# Reading a Helical Interface, One Mutation at a Time

The target is a four-helix bundle protein from Deinococcus; the sequence shown may be one domain of it.

Target sequence: MDSHFPFEQLDVYQLSVAYATQVYRATTTFPDTEKFGLTNQMRRAAVSISLNIAEGRGRGGDRELVRYLMIARGSLFEVVAGAQIAGAQIAEQLGFLNVEAARTLRQDAHTLSAKLMTLIKRLTPTS

The binder is a 91-residue minibinder.

Starting design: DDDEEDEKDERELQRLFDEQDAVFDAFLDIAFGGDDSAFAALVAAAGGSGSSSSSSHAVQKVLSALRSAFKSLNAKILALLDKMEEREKKK

A model of the two together, with the target as the first chain:
Amino acid sequence: MDSHFPFEQLDVYQLSVAYATQVYRATTTFPDTEKFGLTNQMRRAAVSISLNIAEGRGRGGDRELVRYLMIARGSLFEVVAGAQIAGAQIAEQLGFLNVEAARTLRQDAHTLSAKLMTLIKRLTPTS
Amino acid sequence: DDDEEDEKDERELQRLFDEQDAVFDAFLDIAFGGDDSAFAALVAAAGGSGSSSSSSHAVQKVLSALRSAFKSLNAKILALLDKMEEREKKK
């Protein structure tokens, strides 16, 4: 069995790529008026999760890896905030995030966030 | 006495991680929660009478506070990591 680059073997990297794919799919139903607004912001934030995980893995130090994983968690938070904006408008007037997509994005964000934090804690030993 | 300081900082780091996780999870619950009783209670505590659409301001106020808390915790964690790294270099 051949292995790829080390950063591709991390569980969180694979999950982040799948999450970004979900964000791209969920935002295809957003209005054209959001093309350069919320759609763009959420997609860029979603991709940033994966890019920061990969950047941290390429740096080689545990401290730098933790820093980039924390930045990746921040990008994930930004996606969730964007989804809230898109979804919260359903109750008031015109929501443009599909309800099932919102549920899936929430569940997978929780999973990805938890795995990122588990990795962060593993890299920052406790006495 | 660097060892005692390391243990103190490690405990504080874990506390900050746990607090940030709680903030993240609370944001998810409020941002996407449907009929969650925790969500309804939080909205009521933020100053709404509960069930009206006017509680949207209360929800946004809570979400804004959680976003600020997340950013503040992130800054504190990074500062602590820097402090611990600097102490490690002196050993």

Its helices 1 and 3 lie against the target. On helix 1, Phe17, Phe24, Phe27 and Phe32 form a greasy stripe: Phe24 meets the target's Leu76, Phe77 and Ser113, while Phe32 reaches its Val80, Ala83, Ala102 and Arg106. Acidic residues flank the stripe, with Asp18 pairing with target Lys121 and Asp21 with target Arg73. On helix 3, Leu63, Arg67 and Phe70 cover target Gln84, Phe77 and Gly74, and Asp82 and Glu85 pair with target Arg67 and Arg63.

Everything here, structures and binding outcomes alike, is a computed estimate that only experiments could confirm. Each candidate is compared with the parent, the best design so far.

## F24R + Q60L

Phe24, mid-helix 1, packs against target Leu76, Phe77 and Ser113. Gln60, at the start of helix 3, lightly touches target Gln84. Would one expect the F24R + Q60L candidate to bind the target less well than the parent?

Yes, much less well, by prediction, and the parent stays. The model finds no dependable placement, so there are no new contacts to read. Putting a positive charge where an aromatic ring met greasy residues probably hurts, though the two mutations are not separated.

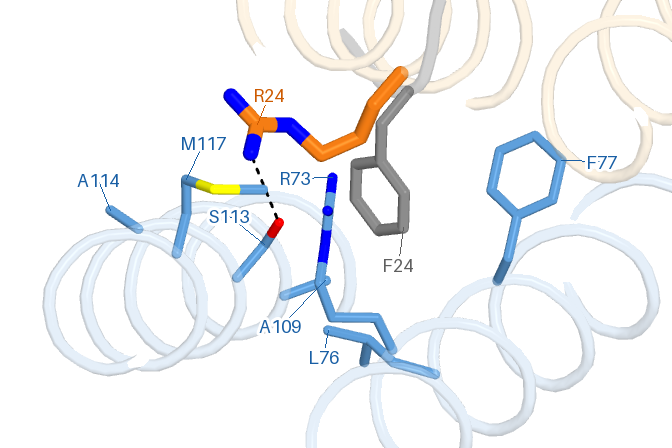
Close-up of F24R, with the old side chain gray, the new one orange and target residues including Leu76, Phe77 and Ser113 blue. In every panel, a dashed line is a polar contact in that particular model; a bond that most other predictions lack is treated as absent in the text.

## F17D + L66F

Phe17 on helix 1 packs against target Met117, Ile120, Lys121 and Thr124. Leu66 on helix 3 grazes target Phe77. Does F17D + L66F favour binding or disfavour it?

It disfavours it strongly, by prediction, and the parent is kept. Again the modelled pose is too uncertain to yield contacts. A small charged Asp is likely a poor replacement for a ring beside Met117 and Ile120, but L66F may contribute too.

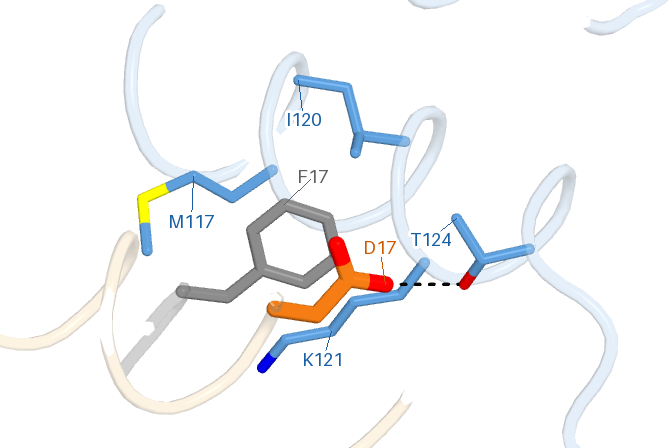
Close-up of F17D near target Met117, Ile120, Lys121 and Thr124.

## F70G

Phe70 on helix 3 packs against target Gly74 and Phe77. Glycine has no side chain beyond a hydrogen. How does the F70G candidate fare against the parent?

It is predicted to fare worse, so the parent stands. Gly70 retains just a faint touch on target Phe77. With a single mutation, the loss can be placed at this position, and the missing ring is the likely reason.

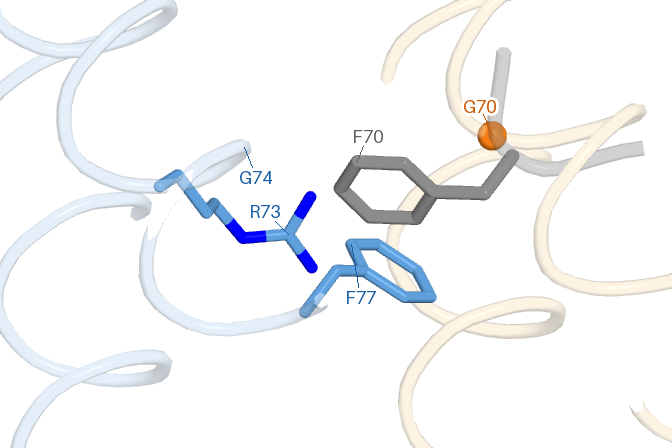
Close-up of F70G near target Arg73, Gly74 and Phe77.

## F24I + R67G

Here Phe24, packed on target Leu76, Phe77 and Ser113, becomes isoleucine. The binder's own Arg67, which lies over target Phe77 and Ala81 from helix 3, becomes glycine. Would one expect this candidate to bind less well than the parent?

Yes, the prediction is that it binds far less well, and the parent is unchanged. No trustworthy pose emerges. Both mutations remove bulk, which may leave target Phe77 less covered; which one matters more cannot be told.

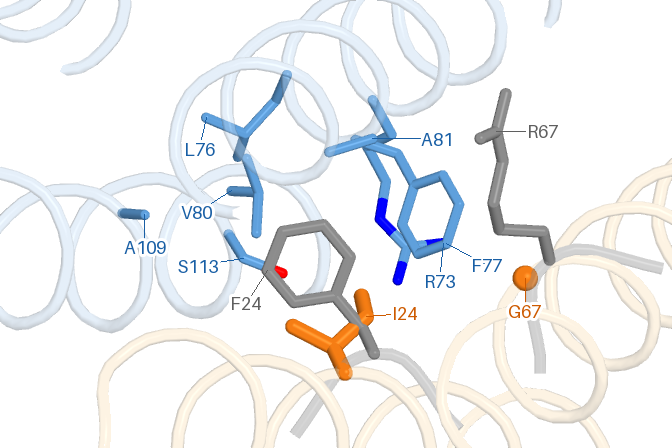
Close-up of F24I and R67G near target Leu76, Phe77, Ala81 and Ser113.

## L13N + L63R

Leu13 on helix 1 packs against target Thr124, and Leu63 on helix 3 against target Gln84. One becomes a polar amide, the other a long cation. Does L13N + L63R favour binding or disfavour it?

The prediction is that it disfavours binding by a wide margin; the parent remains. The candidate's own placement is unsettled. Both mutations trade a greasy side chain for a polar or charged one, a plausible but unseparated cause.

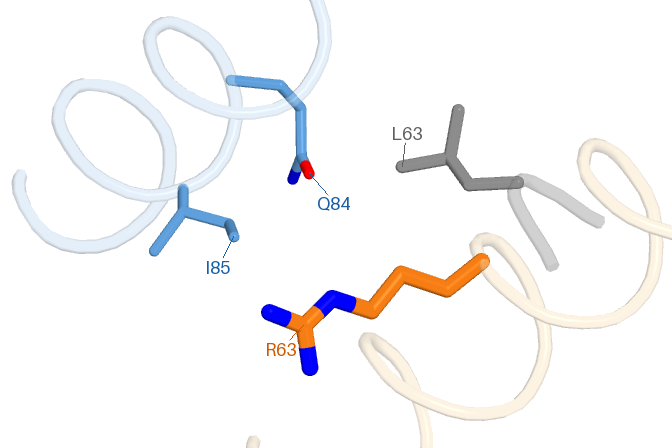
Close-up of L63R, laid onto the parent's pose, near target Gln84 and Ile85.

## F24N + S56Y

Phe24 now becomes asparagine, short and polar. Ser56, near the start of helix 3, has no steady contact with the target and becomes tyrosine. How does this candidate fare?

It fares worse in the prediction, and the parent is retained. Asn24 makes only light contact with target Arg73, Phe77 and Ser113. Tyr56 does pack on target Ile90, and binder Lys71 gains a salt bridge with target Glu78. These gains evidently do not compensate, perhaps because Asn fills so much less space than Phe.

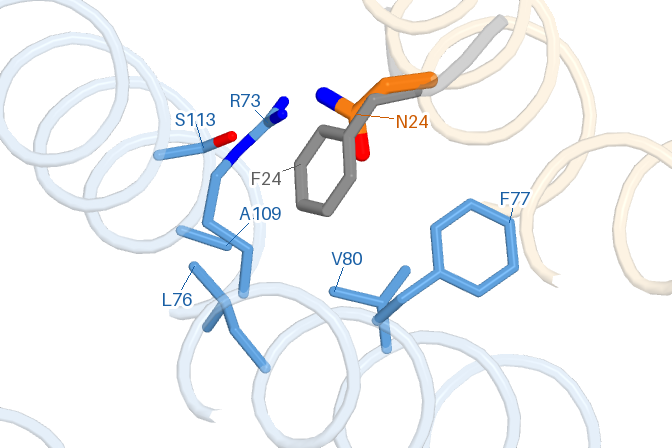
Close-up of F24N near target Arg73, Leu76, Phe77 and Ser113.

## E10V + A31Y

Glu10, early in helix 1, packs on target Thr126, and its side chain hydrogen-bonds to the backbone of target Ser127. Ala31, near the helix's far end, packs on target Gln84. Would one expect E10V + A31Y to bind less well than the parent?

Yes, much less well, by prediction, so the parent holds. Val10 packs on target Pro125 but cannot make the hydrogen bond, while Tyr31 still packs on Gln84. The lost polar contact and the much bulkier residue 31 are both possible culprits.

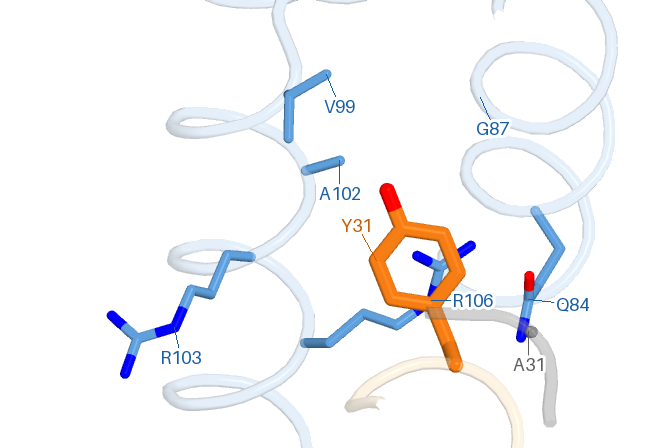
Close-up of A31Y near target Gln84, Ala102, Arg103 and Arg106.

## F17Y

Phe17 returns, packed on target Met117, Ile120, Lys121 and Thr124. Tyrosine keeps the ring and adds a hydroxyl. Does F17Y favour binding or disfavour it?

It favours binding, according to the prediction, and this candidate becomes the new parent. Tyr17 keeps every earlier contact, also packs on target Met70, and hydrogen-bonds to target Thr124. The likely benefit is a polar partner gained without giving up the ring.

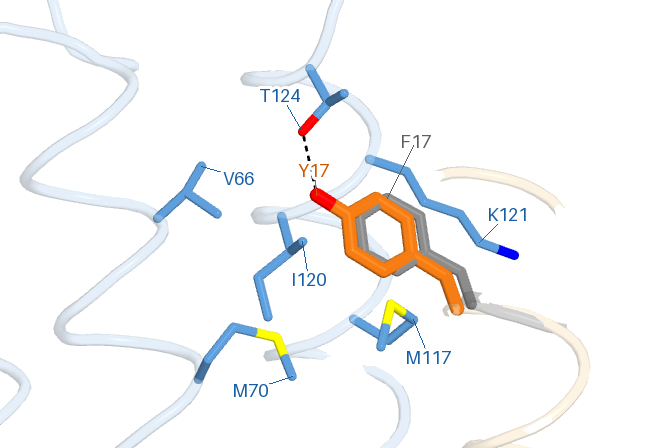
Close-up of F17Y near target Met70, Met117, Ile120, Lys121 and Thr124.

## D25N + F27Y

Asp25 on helix 1 lightly touches target His110. Phe27 packs on target Phe77, Val80, Ala81 and Gln84. How does the candidate carrying both mutations fare against the parent?

It is predicted to fare better, and it becomes the parent. Asn25 touches His110 as lightly as before. Tyr27 keeps its packing and adds a hydrogen bond to target Gln84. That new bond is the visible gain, though no candidate tests either mutation alone.

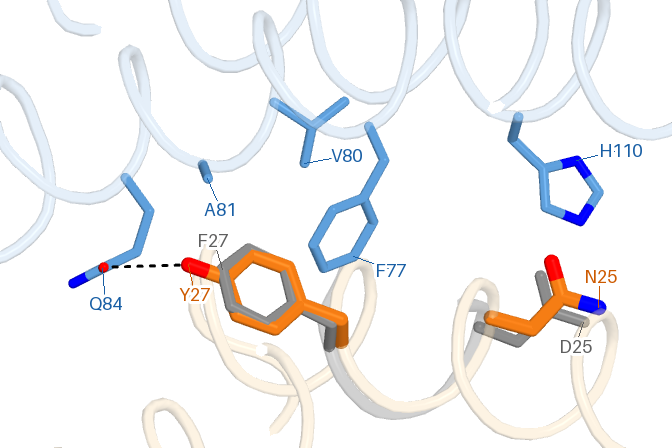
Close-up of F27Y and D25N near target Phe77, Val80, Ala81, Gln84 and His110.

## F70Y

Phe70 still packs on target Gly74 and Phe77. Tyrosine again adds a hydroxyl to the ring. Would one expect the F70Y candidate to bind less well than the parent?

Yes, it is predicted to bind less well, and the parent stays. Tyr70 keeps Phe77 but loses Gly74, and no hydrogen bond appears. Elsewhere, Leu78, Leu81 and Met84 lose contacts with target Ile71, Arg67 and Arg63, while Glu10 gains Thr126. Perhaps the extra polar group costs something here without finding a partner.

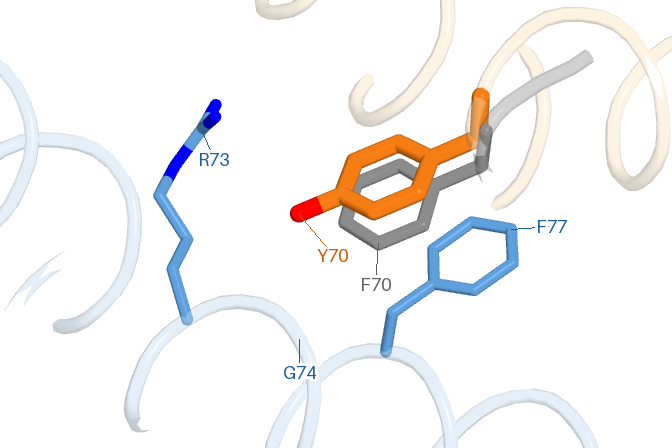
Close-up of F70Y near target Arg73, Gly74 and Phe77.

## L63N

Leu63 packs on target Gln84, itself a polar residue. Asparagine could offer it a polar partner. Does L63N favour binding or disfavour it?

It disfavours binding severely, in the model's prediction, and the parent is kept. Asn63 does hydrogen-bond to Gln84, and the backbone of Met84 gains a bond to target Arg63. But Tyr27 loses its packing on Gln84, Leu81 its packing on Arg63, and Glu85 its salt bridge with Arg63. One hydrogen bond seems poor payment for lost greasy surface.

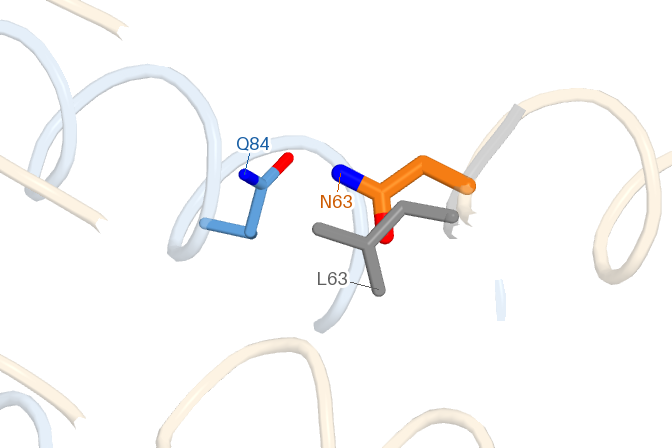
Close-up of L63N near target Gln84.

## F24R + F32R

Phe24 packs on target Leu76, Phe77 and Ser113; Phe32, farther along helix 1, packs on target Ala83, Ala102 and Arg106. Both become arginine. How does the candidate fare?

Far worse, by prediction, leaving the parent in place. No reliable pose is available. Two aromatic rings are gone, and the new charges match that of nearby target Arg106, so lost packing and repulsion are both plausible.

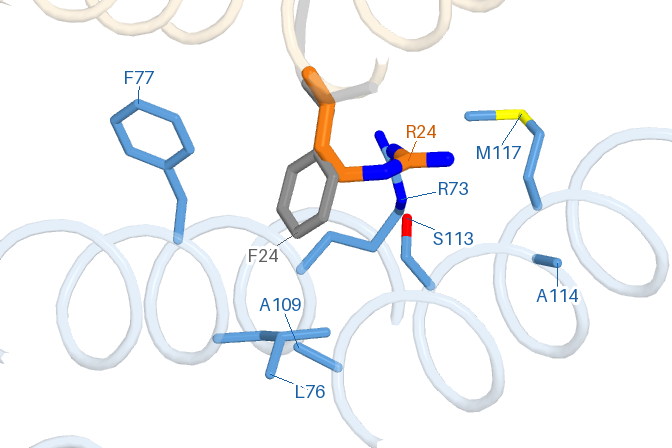
Close-up of F24R, laid onto the parent's pose, near target Arg73, Leu76, Phe77 and Ser113.

## F70A

Alanine now replaces Phe70, leaving a single methyl group facing target Gly74 and Phe77. Would one expect the F70A candidate to bind less well than the parent?

Yes, substantially less well, by prediction; the parent stays. Ala70 still packs on Phe77 but loses Gly74, and Leu81 loses target Arg63. Lost bulk is the likely theme, although the contacts do not explain why the predicted drop looks larger than with glycine, which was tried on an earlier parent.

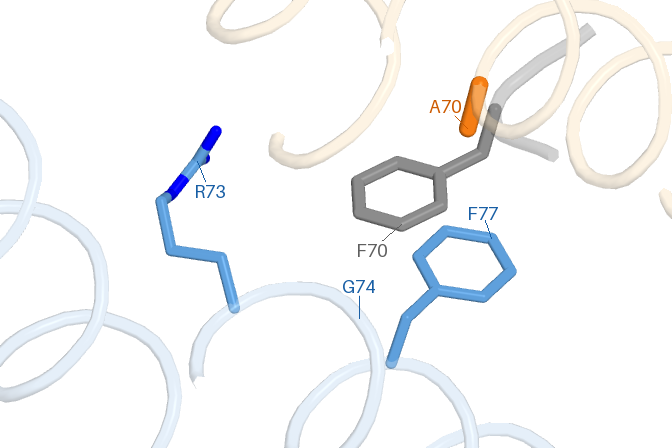
Close-up of F70A near target Arg73, Gly74 and Phe77.

## Q60E

Gln60 lightly touches target Gln84. Glutamate has nearly the same shape but carries a negative charge. Does Q60E favour binding or disfavour it?

Neither, it seems: predicted binding is about equal, and the parent is not replaced. Glu60 touches Gln84 just as lightly, so the charge probably has little to act on.

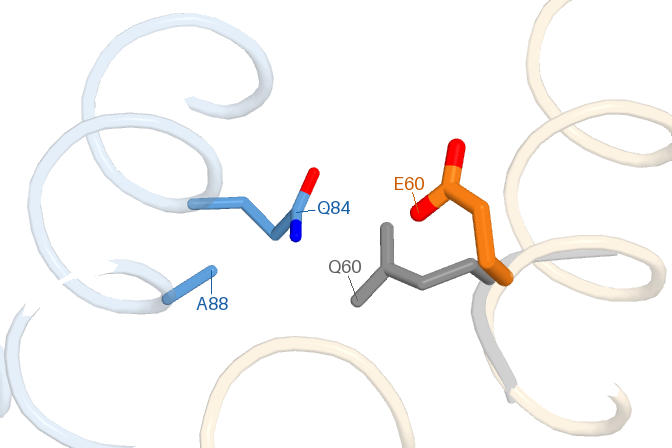
Close-up of Q60E near target Gln84 and Ala88.

## F32L + L81E

Phe32 packs on target Ala83, Ala102 and Arg106. Leu81 on helix 3 packs on target Arg63, Val66 and Arg67. Leucine replaces the ring, and glutamate the leucine. How does this candidate fare?

It fares much worse in the prediction, and the parent remains. Leu32 gains Val80 but loses Ala102. Glu81 forms a salt bridge with Arg67 but gives up Arg63 and Val66. Glu10 gains a salt bridge with Arg63, yet Glu10, Leu13 and Tyr17 each lose packing. New ion pairs apparently do not repay the lost packing, whichever mutation is chiefly to blame.

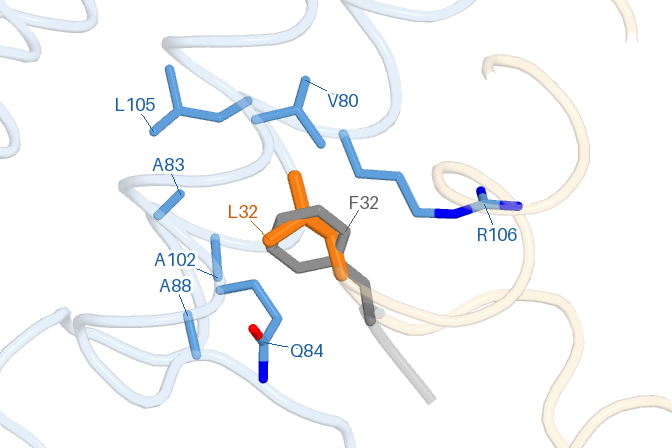
Close-up of F32L near target Val80, Ala83, Ala102 and Arg106.

## E10D + E85I

Glu10 packs on target Pro125, and Glu85 on helix 3 forms a salt bridge with target Arg63. Aspartate shortens the first; isoleucine removes the second's charge. Would one expect this candidate to bind less well than the parent?

No, it is predicted to bind better, and it becomes the parent. Asp10 pairs with Arg63 and packs on Thr124 and Pro125, while Ile85 packs on Arg63, Glu64 and Arg67. Gln14 gains a side-chain bond to the backbone of Lys121 and packing on Thr124; Glu88 gains packing on Arg63, and Leu81 loses it. Possibly Asp10 takes over the ion pair, freeing position 85 for packing, but the two mutations are untested apart.

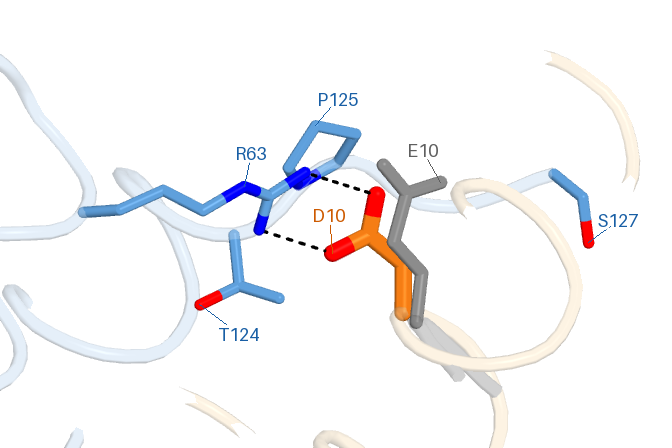
Close-up of E10D near target Arg63, Thr124, Pro125 and Ser127.

## The best design

The last parent is the overall best, predicted to bind far better than the start. It carries E10D, F17Y, D25N, F27Y and E85I.

Final design: DDDEEDEKDDRELQRLYDEQDAVFNAYLDIAFGGDDSAFAALVAAAGGSGSSSSSSHAVQKVLSALRSAFKSLNAKILALLDKMIEREKKK

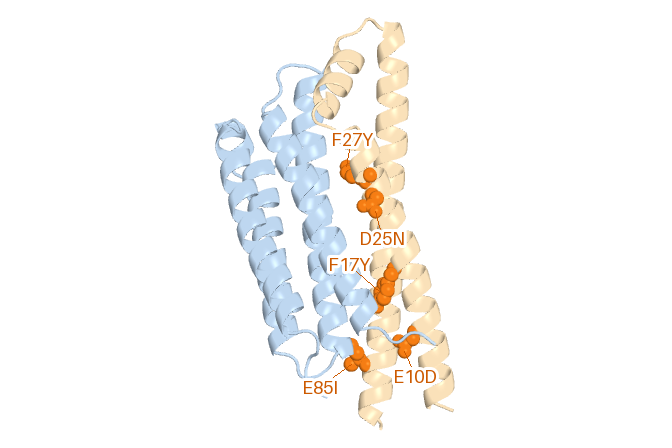
The whole final complex, target pale blue and binder pale orange, with side chains that differ from the start as orange spheres.

## What this target wants from a binder

The predictions favor a helix 1 with aromatic residues at 17, 24, 27 and 32. Tyrosine suits 17, where it hydrogen-bonds to Thr124, and probably 27, where it does the same with Gln84. Phenylalanine is the best residue tried at 24 and 32, though every replacement there came with a second mutation.

On helix 3, position 70 wants phenylalanine itself: glycine, alanine and tyrosine each do worse alone. Position 63 wants leucine, since asparagine alone is costly even with a hydrogen bond. Position 60 tolerates a change from glutamine to glutamate.

Acidic side chains suit the target's basic residues: Asp10 and Glu88 with Arg63, Asp82 with Arg67, Asp21 with Arg73, Asp29 with Arg106, and Asp18 with Lys121. Isoleucine at 85 looks helpful beside Asp10, as a pair.

What to avoid, then, is charge or lost bulk in the greasy stripe, and trading packing for a lone polar contact. A hydroxyl appears to pay when it finds a partner and the ring keeps its place.